Substitutions in a nanobody modelled against a ricin B lectin domain

A phenylalanine on a target loop, ringed by nanobody side chains, was the most distinctive residue of this site. The target was a ricin B lectin domain-containing protein from Aphanomyces astaci, possibly a single domain of it. All structures and outcomes here were computed predictions, and binding was never measured.

Target sequence: MKRRQWFYDPVIQSIKSKSSRLCLDAPEHKHGGSVVLANCDPNNVNQKWVLNDFTGQIHHATHFGFSLGAPDDVDGLVRLLWSDKNNVNQHWNIKPVKANA

Starting nanobody: QVQLQESGGGLVQAGGSLRLSCAASGNIFRILIMGWYRQAPGKEREFVASITEGGNTVYADSVKGRFTISRDNAKNTVYLQMNSLKPEDTAVYYCAVLAQTRDDPYDSKAYWGQGTQVTVSS

Predicted structure:
């Protein structure tokens, strides 16, 4: 899946794709685990994320020690990676604004 | 770096309550998330609850409505109030945090406690 503008809801801790209105979901609790777009479910612990505005990392809120990354040069694939501030594949720019200018 | 010390585990009858505590200490700059996991014999460790610095909580479905997580940011301590305990809640409960140390305040890492036993008898 190609990267698109994502919106973060800090109350339900979800990251929603603007184009599909689906939420990022990490069903696999491991390094290299898949991250998919799934129907948003505020009760699904696999869809909970915490933003680190300081580093640009997106940490998983229930899979401690893992962050969202794009380690594959092949377009559109995202995965959980062991958190590493030096890994530029884990640096994101997510804004709370829902509209594209 | 960061040390976690759980306390409050024990033996309790079904329907009873326990309160777990976990104090984080060490060279702490910031704790982004604190939480609890549990592992029953022969089972994989499972998520129980987490709480962010701002107080947002997440619960596993199996404990929702019975367990309450809270944190005291001034004490770097997380609590788990466990009510209406069932035999299936028997497990070792692990405290975990996503934290940054003063040595590298830009690097968030997971730290785990050694666990505290909770046993719920029927």
């Amino acid at each position: 899946m190609k990267r698109r503008q994502w919106f973060y809801d800090p109350v339900i801790q979800s990251i929603k794709s603007k184009s599909s209105r689906l939420c990022l979901d990490a069903p696999e609790h491991k390094h290299g685990g898949s991250v998919v777009l799934a129907n948003c479910d505020p009760n699904n612990v696999n869809q909970k994320w915490v933003l680190n505005d300081f580093t640009g990392q997106i940490h998983h809120a229930t899979h401690f020690g893992f962050s969202l990354g794009a380690p594959d040069d092949v377009d559109g694939l995202v995965r959980l990676l062991w958190s590493d501030k030096n890994n530029v594949n884990q640096h994101w720019n997510i804004k709370p604004v829902k509209a594209n200018a | 770096q960061v040390q976690l010390q759980e306390s409050g585990g024990g033996l309790v009858q079904a329907g009873g309550s326990l309160r777990l505590s976990c104090a984080a200490s060490g060279n702490i700059f910031r704790i982004l998330i604190m939480g609890w996991y549990r592992q029953a014999p022969g089972k994989e460790r499972e998520f129980v609850a987490s709480i962010t610095e701002g107080g947002n909580t997440v619960y596993a479905d199996s404990v929702k409505g019975r367990f309450t997580i809270s944190r005291d940011n001034a004490k770097n301590t997380v609590y788990l109030q466990m009510n209406s305990l069932k035999p299936e809640d028997t497990a070792v409960y692990y405290c975990a945090v996503l934290a940054q140390t003063r040595d590298d305040p830009y690097d968030s890492k997971a730290y785990w406690g050694q666990g505290t036993q909770v046993t719920v008898s029927s």

Residues were numbered sequentially along each chain, without an antibody scheme. The phenylalanine, target Phe64, lay against binder Ile33, Tyr37, Ser50, Ala96, Ala110 and Trp112. Binder Phe47 and Val58 covered target Val45 and Thr62, while the third complementarity-determining region (CDR3) reached target Asn52, Phe54, His59 and Lys85. Each candidate was made from the running best and compared with it.

The first candidate, Ile33Tyr in CDR1, came out behind in the prediction. Isoleucine had rested on a hydrophobic patch formed by target Val50, Ala61 and Phe64, whereas the tyrosine variant could not be placed reliably. Its ring and hydroxyl were probably too bulky for that space.

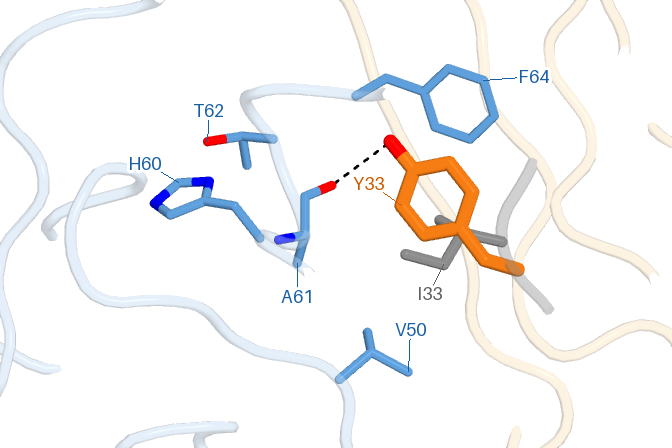
Ile33Tyr, with the old side chain in gray, the new one in orange, and target Val50, His60, Ala61, Thr62 and Phe64 in blue. Here and below, any dashes link polar atoms that lie close in one sampled model; a bond that most other predictions lack is treated as absent in the text.

Ile33Leu improved predicted binding and became the running best. Leucine met target Val50, Ala61 and Phe64 just as isoleucine had, so the contacts alone did not explain the gain. The two side chains are equal in size, but leucine branches farther from the backbone, which may have eased the fit.

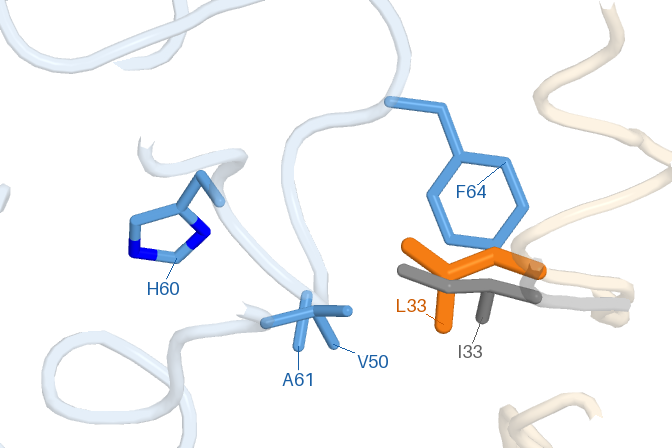
Ile33Leu beside target Val50, His60, Ala61 and Phe64.

Pro105Asp, in CDR3, left predicted binding essentially unchanged. Proline had grazed target Phe54, and aspartate only brushed target Lys85. Binder Gln100 and the backbone of binder Tyr106 gained hydrogen bonds to target Asn52, as did binder Ser108 to target His59, while binder Lys64 lost its bond to target Asn43. The rearrangement brought no net benefit, and proline stayed.

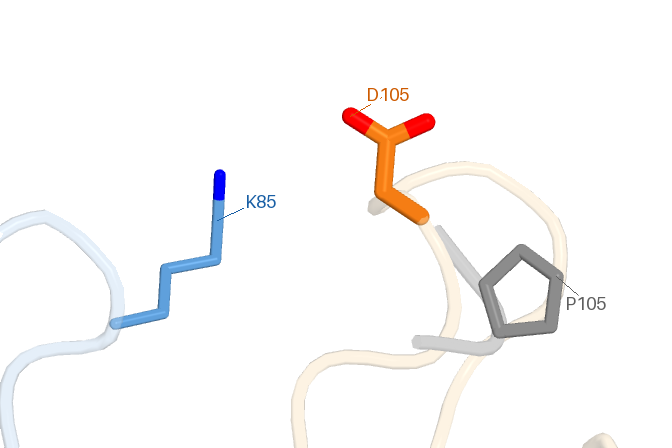
Pro105Asp near target Lys85, with the old binder laid onto the new pose.

Tyr106Asp was predicted to be harmless but was not kept. Both side chains lay against target Phe54, which suggested that this CDR3 contact did not require an aromatic ring.

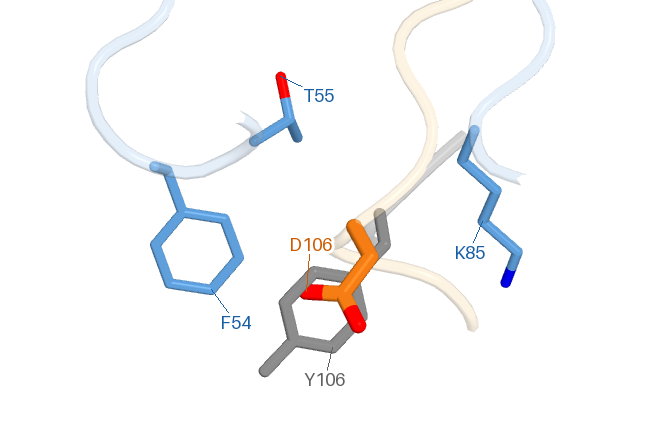
Tyr106Asp with target Phe54, Thr55 and Lys85.

With Asp107Arg, also in CDR3, the modelled interaction got weaker. Aspartate had leaned on target Lys85, whereas arginine merely skimmed that residue and its surroundings. Binder Asp104 also lost its salt bridge to the lysine, and new contacts from binder Arg30 to target Asn52 and binder Asn56 to target Val11 did not compensate. A positive charge was probably ill suited to a place beside lysine.

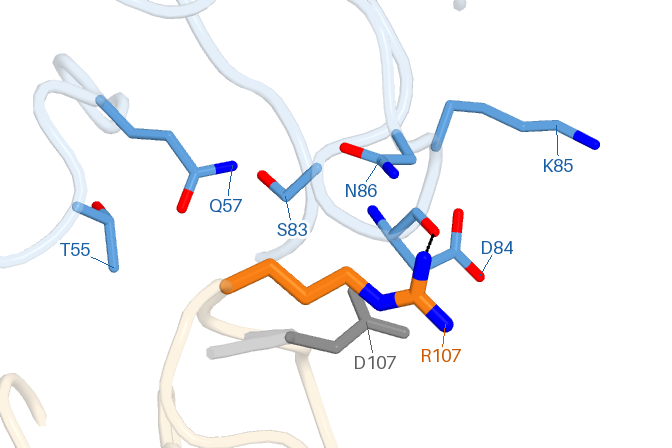
Asp107Arg among target Thr55, Gln57, Ser83, Asp84, Lys85 and Asn86.

Leu33Pro came out far behind in the prediction. Leucine had covered target Val50, Ala61 and Phe64, but with proline no dependable arrangement of the complex emerged. Proline has a shorter reach, lacks an amide hydrogen and restricts the backbone, so it may have disturbed both the packing and the end of CDR1.

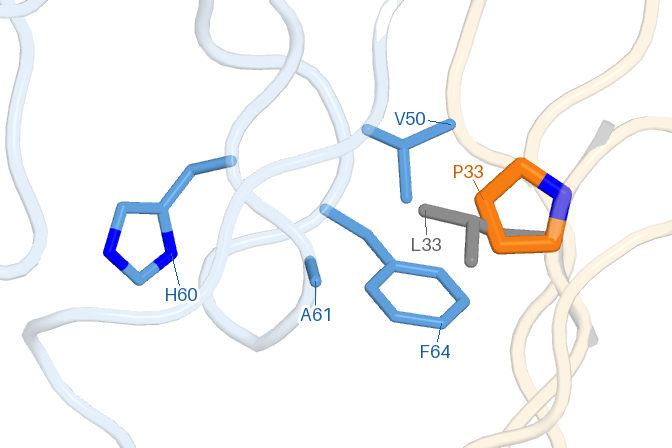
Leu33Pro laid onto the earlier design's pose, with target Val50, His60, Ala61 and Phe64.

The Asp107Ser candidate was predicted to bind more weakly. Serine still lay against target Lys85, so touching that residue was evidently insufficient. Since a neutral and a positive replacement had both fallen behind, the negative charge was the likely advantage of aspartate, which was retained.

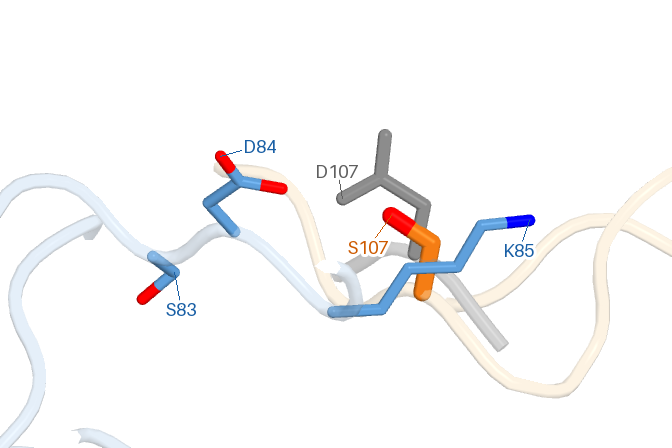
Asp107Ser beside target Ser83, Asp84 and Lys85.

Leu98Glu, in CDR3, came out ahead in the prediction and joined Leu33 in the running best. Leucine had simply rested against target His59. Glutamate kept that contact and added hydrogen bonds to target His59, Ser83 and the backbone of Gly65. Its carboxylate apparently satisfied polar groups to which a hydrocarbon could offer little. Elsewhere, binder Arg30 gained a hydrogen bond to target Asn52, and binder Leu32 settled against target Val50 and His59.

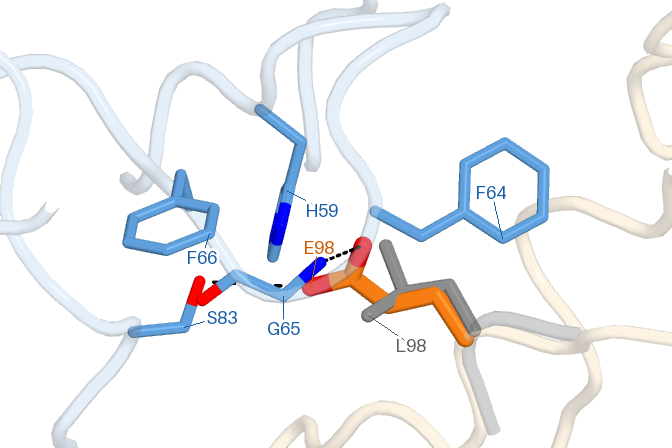
Leu98Glu with target His59, Phe64, Gly65, Phe66 and Ser83.

Thr57Ser, in CDR2, made no appreciable difference to predicted binding and was set aside. Either residue made only glancing contact with target Gln13, so the methyl group of threonine probably contributed little.

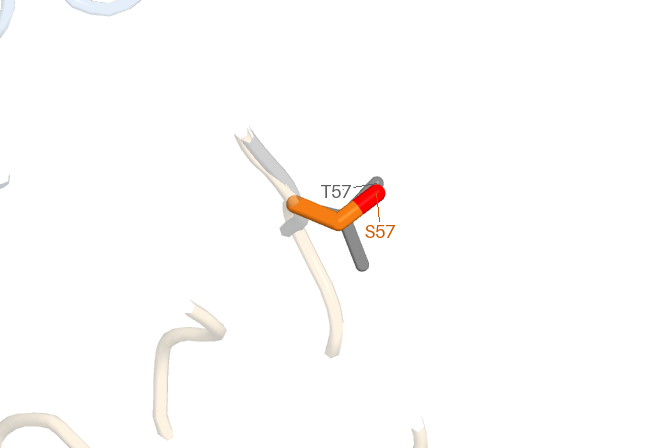
Thr57Ser, with no target residue close enough to be drawn.

Tyr106His came out level with the running best in the prediction, and tyrosine remained. Histidine took over the contact with target Phe54, as aspartate had done, again pointing to a tolerant position.

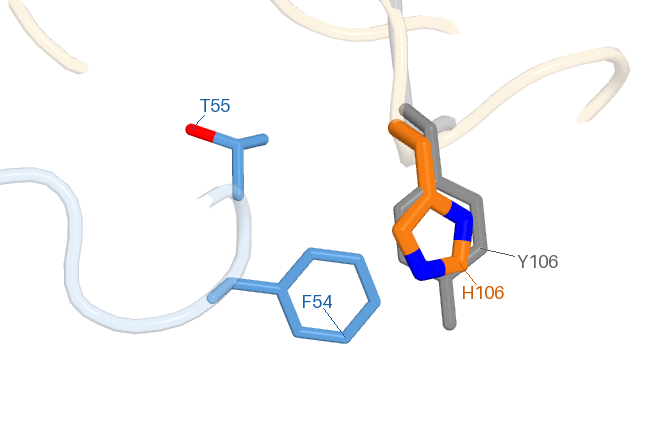
Tyr106His beside target Phe54 and Thr55.

Pro105Asp, now made on the Ile33Leu+Leu98Glu background, was predicted to bind far more tightly and was carried forward. Proline had been lying against target Phe54. Aspartate instead engaged target Lys85 through packing, a salt bridge and a hydrogen bond from its own backbone. Binder Asp107 gained a hydrogen bond to the backbone of that lysine, although it also approached the like charge of target Asp84. The packing of binder Glu98 moved from target His59 to Gly65, and the contacts of binder Arg30 with target Asn52 and binder Leu32 with target Val50 disappeared.

The same substitution had been neutral earlier, and the two backgrounds differed only at position 98. Its predicted benefit therefore depended on Glu98, which perhaps anchored CDR3 so that the loop, once freed of proline, could settle against the lysine.

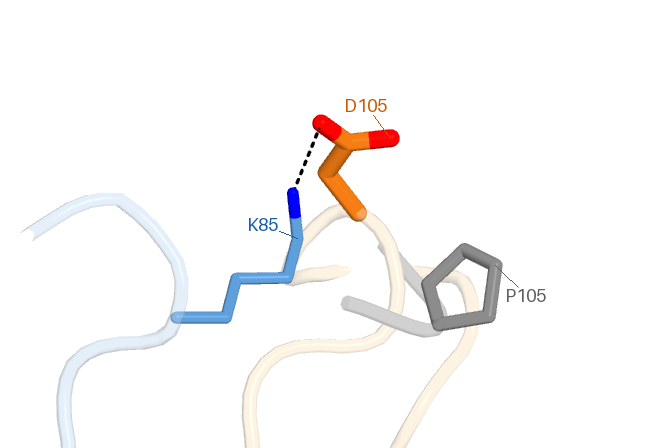
Pro105Asp and target Lys85, with the old binder superimposed on the new pose.

Glu98Gly sharply reduced predicted binding. Glycine had no side chain to maintain the hydrogen bonds to target His59, Ser83 and Gly65, and the position of the nanobody became uncertain. Added flexibility in CDR3 may have compounded the loss.

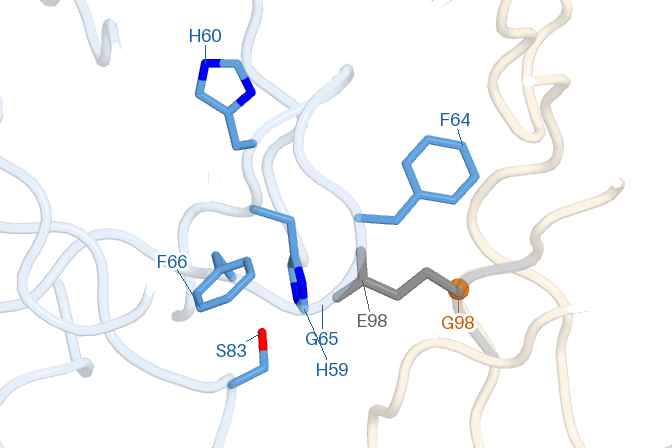
Glu98Gly laid onto the earlier design's pose, with target residues including His59, Gly65 and Ser83.

Leu33Pro, repeated on the new running best, was predicted to be very harmful. Leucine had been touching target Ala61 and Phe64, and proline again left no trustworthy model of the complex. The altered CDR3 apparently could not make up for a defect here.

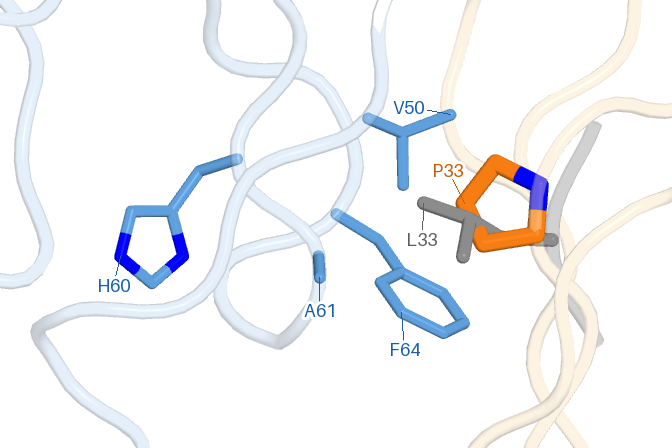
Leu33Pro near target Val50, His60, Ala61 and Phe64.

Val58Tyr, in CDR2, weakened the modelled interaction and was discarded. Valine had fitted against target Val45, Lys48 and Thr62. Tyrosine kept the latter two, reached target Ala61 and hydrogen-bonded to target Gln13, but gave up Val45. Binder Asn56 also lost its hydrogen bond to the backbone of target Pro10, and binder Glu98 its packing with target Gly65. The larger ring may have made its new contacts by displacing more useful ones.

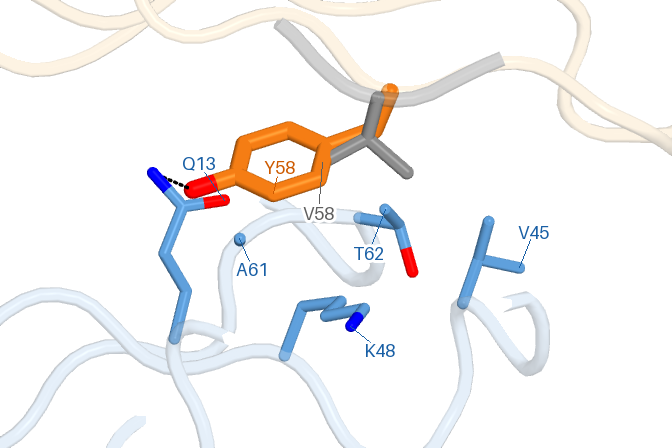
Val58Tyr among target Gln13, Val45, Lys48, Ala61 and Thr62.

After Asp105Glu, predicted binding was about the same, and aspartate was kept. The longer glutamate only brushed target Lys85, without the salt bridge or backbone hydrogen bond. Meanwhile, binder Arg30 regained its bond to target Asn52, and the packing of binder Glu98 returned from target Gly65 to His59. Either these contacts compensated, or the salt bridge mattered less than having an acidic residue in place of proline.

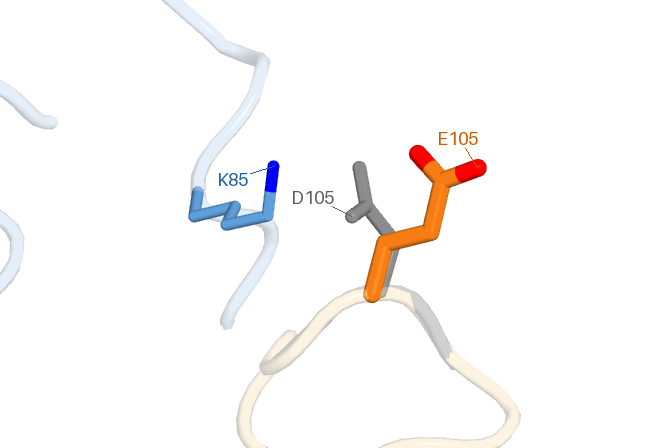
Asp105Glu near target Lys85.

Ala110Trp, in CDR3, was neutral in the prediction and was not adopted. Alanine had touched target Phe64, and tryptophan extended the contact to target His29, Gly65 and Trp82. However, binder Trp112 lost its own contact with target His29, so one ring may partly have replaced the other.

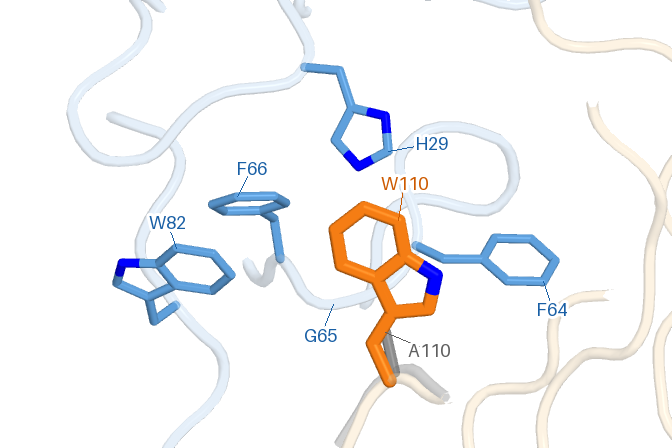
Ala110Trp with target His29, Phe64, Gly65, Phe66 and Trp82.

Tyr59Arg, in CDR2, left the modelled interaction much as it was, and tyrosine stayed. Both residues scarcely reached target Val45, so the new charge probably lay too far toward the edge to matter.

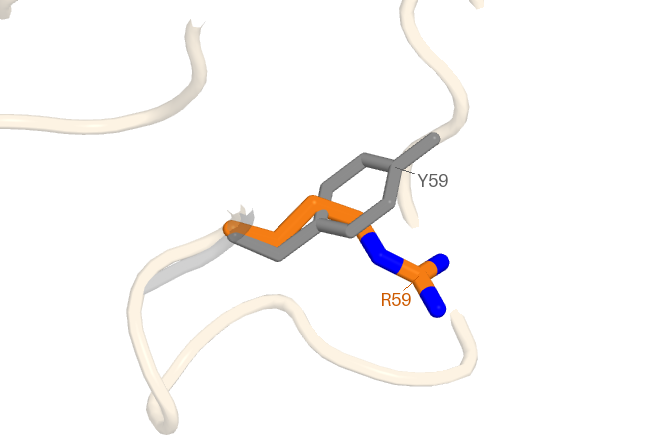
Tyr59Arg, with no target residue near enough to appear.

The best design overall was Ile33Leu+Leu98Glu+Pro105Asp. It came out far ahead of the starting nanobody in the prediction, and its interface was modelled with confidence.

Final nanobody: QVQLQESGGGLVQAGGSLRLSCAASGNIFRILLMGWYRQAPGKEREFVASITEGGNTVYADSVKGRFTISRDNAKNTVYLQMNSLKPEDTAVYYCAVEAQTRDDDYDSKAYWGQGTQVTVSS

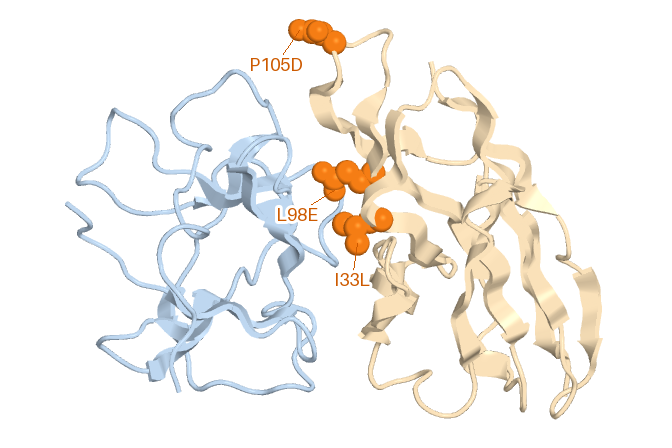
The whole final complex, with the target in pale blue, the binder in pale orange and the side chains of Ile33Leu+Leu98Glu+Pro105Asp as orange spheres.

Taken together, the predictions favored a largely hydrophobic enclosure for target Phe64, with leucine the best residue tried at binder position 33, and a compact valine at position 58 against target Val45, Lys48 and Thr62. Beside this core they favored an acidic CDR3: glutamate at 98 to hydrogen-bond with target His59, Ser83 and Gly65, aspartate at 107 next to target Lys85, and, once Glu98 was present, aspartate or glutamate at 105. Binder positions 57, 59, 106 and 110 accepted the replacements tried without benefit. The choices to avoid, according to the predictions, were proline or tyrosine at 33, tyrosine at 58, glycine at 98, and removal or reversal of the negative charge at 107.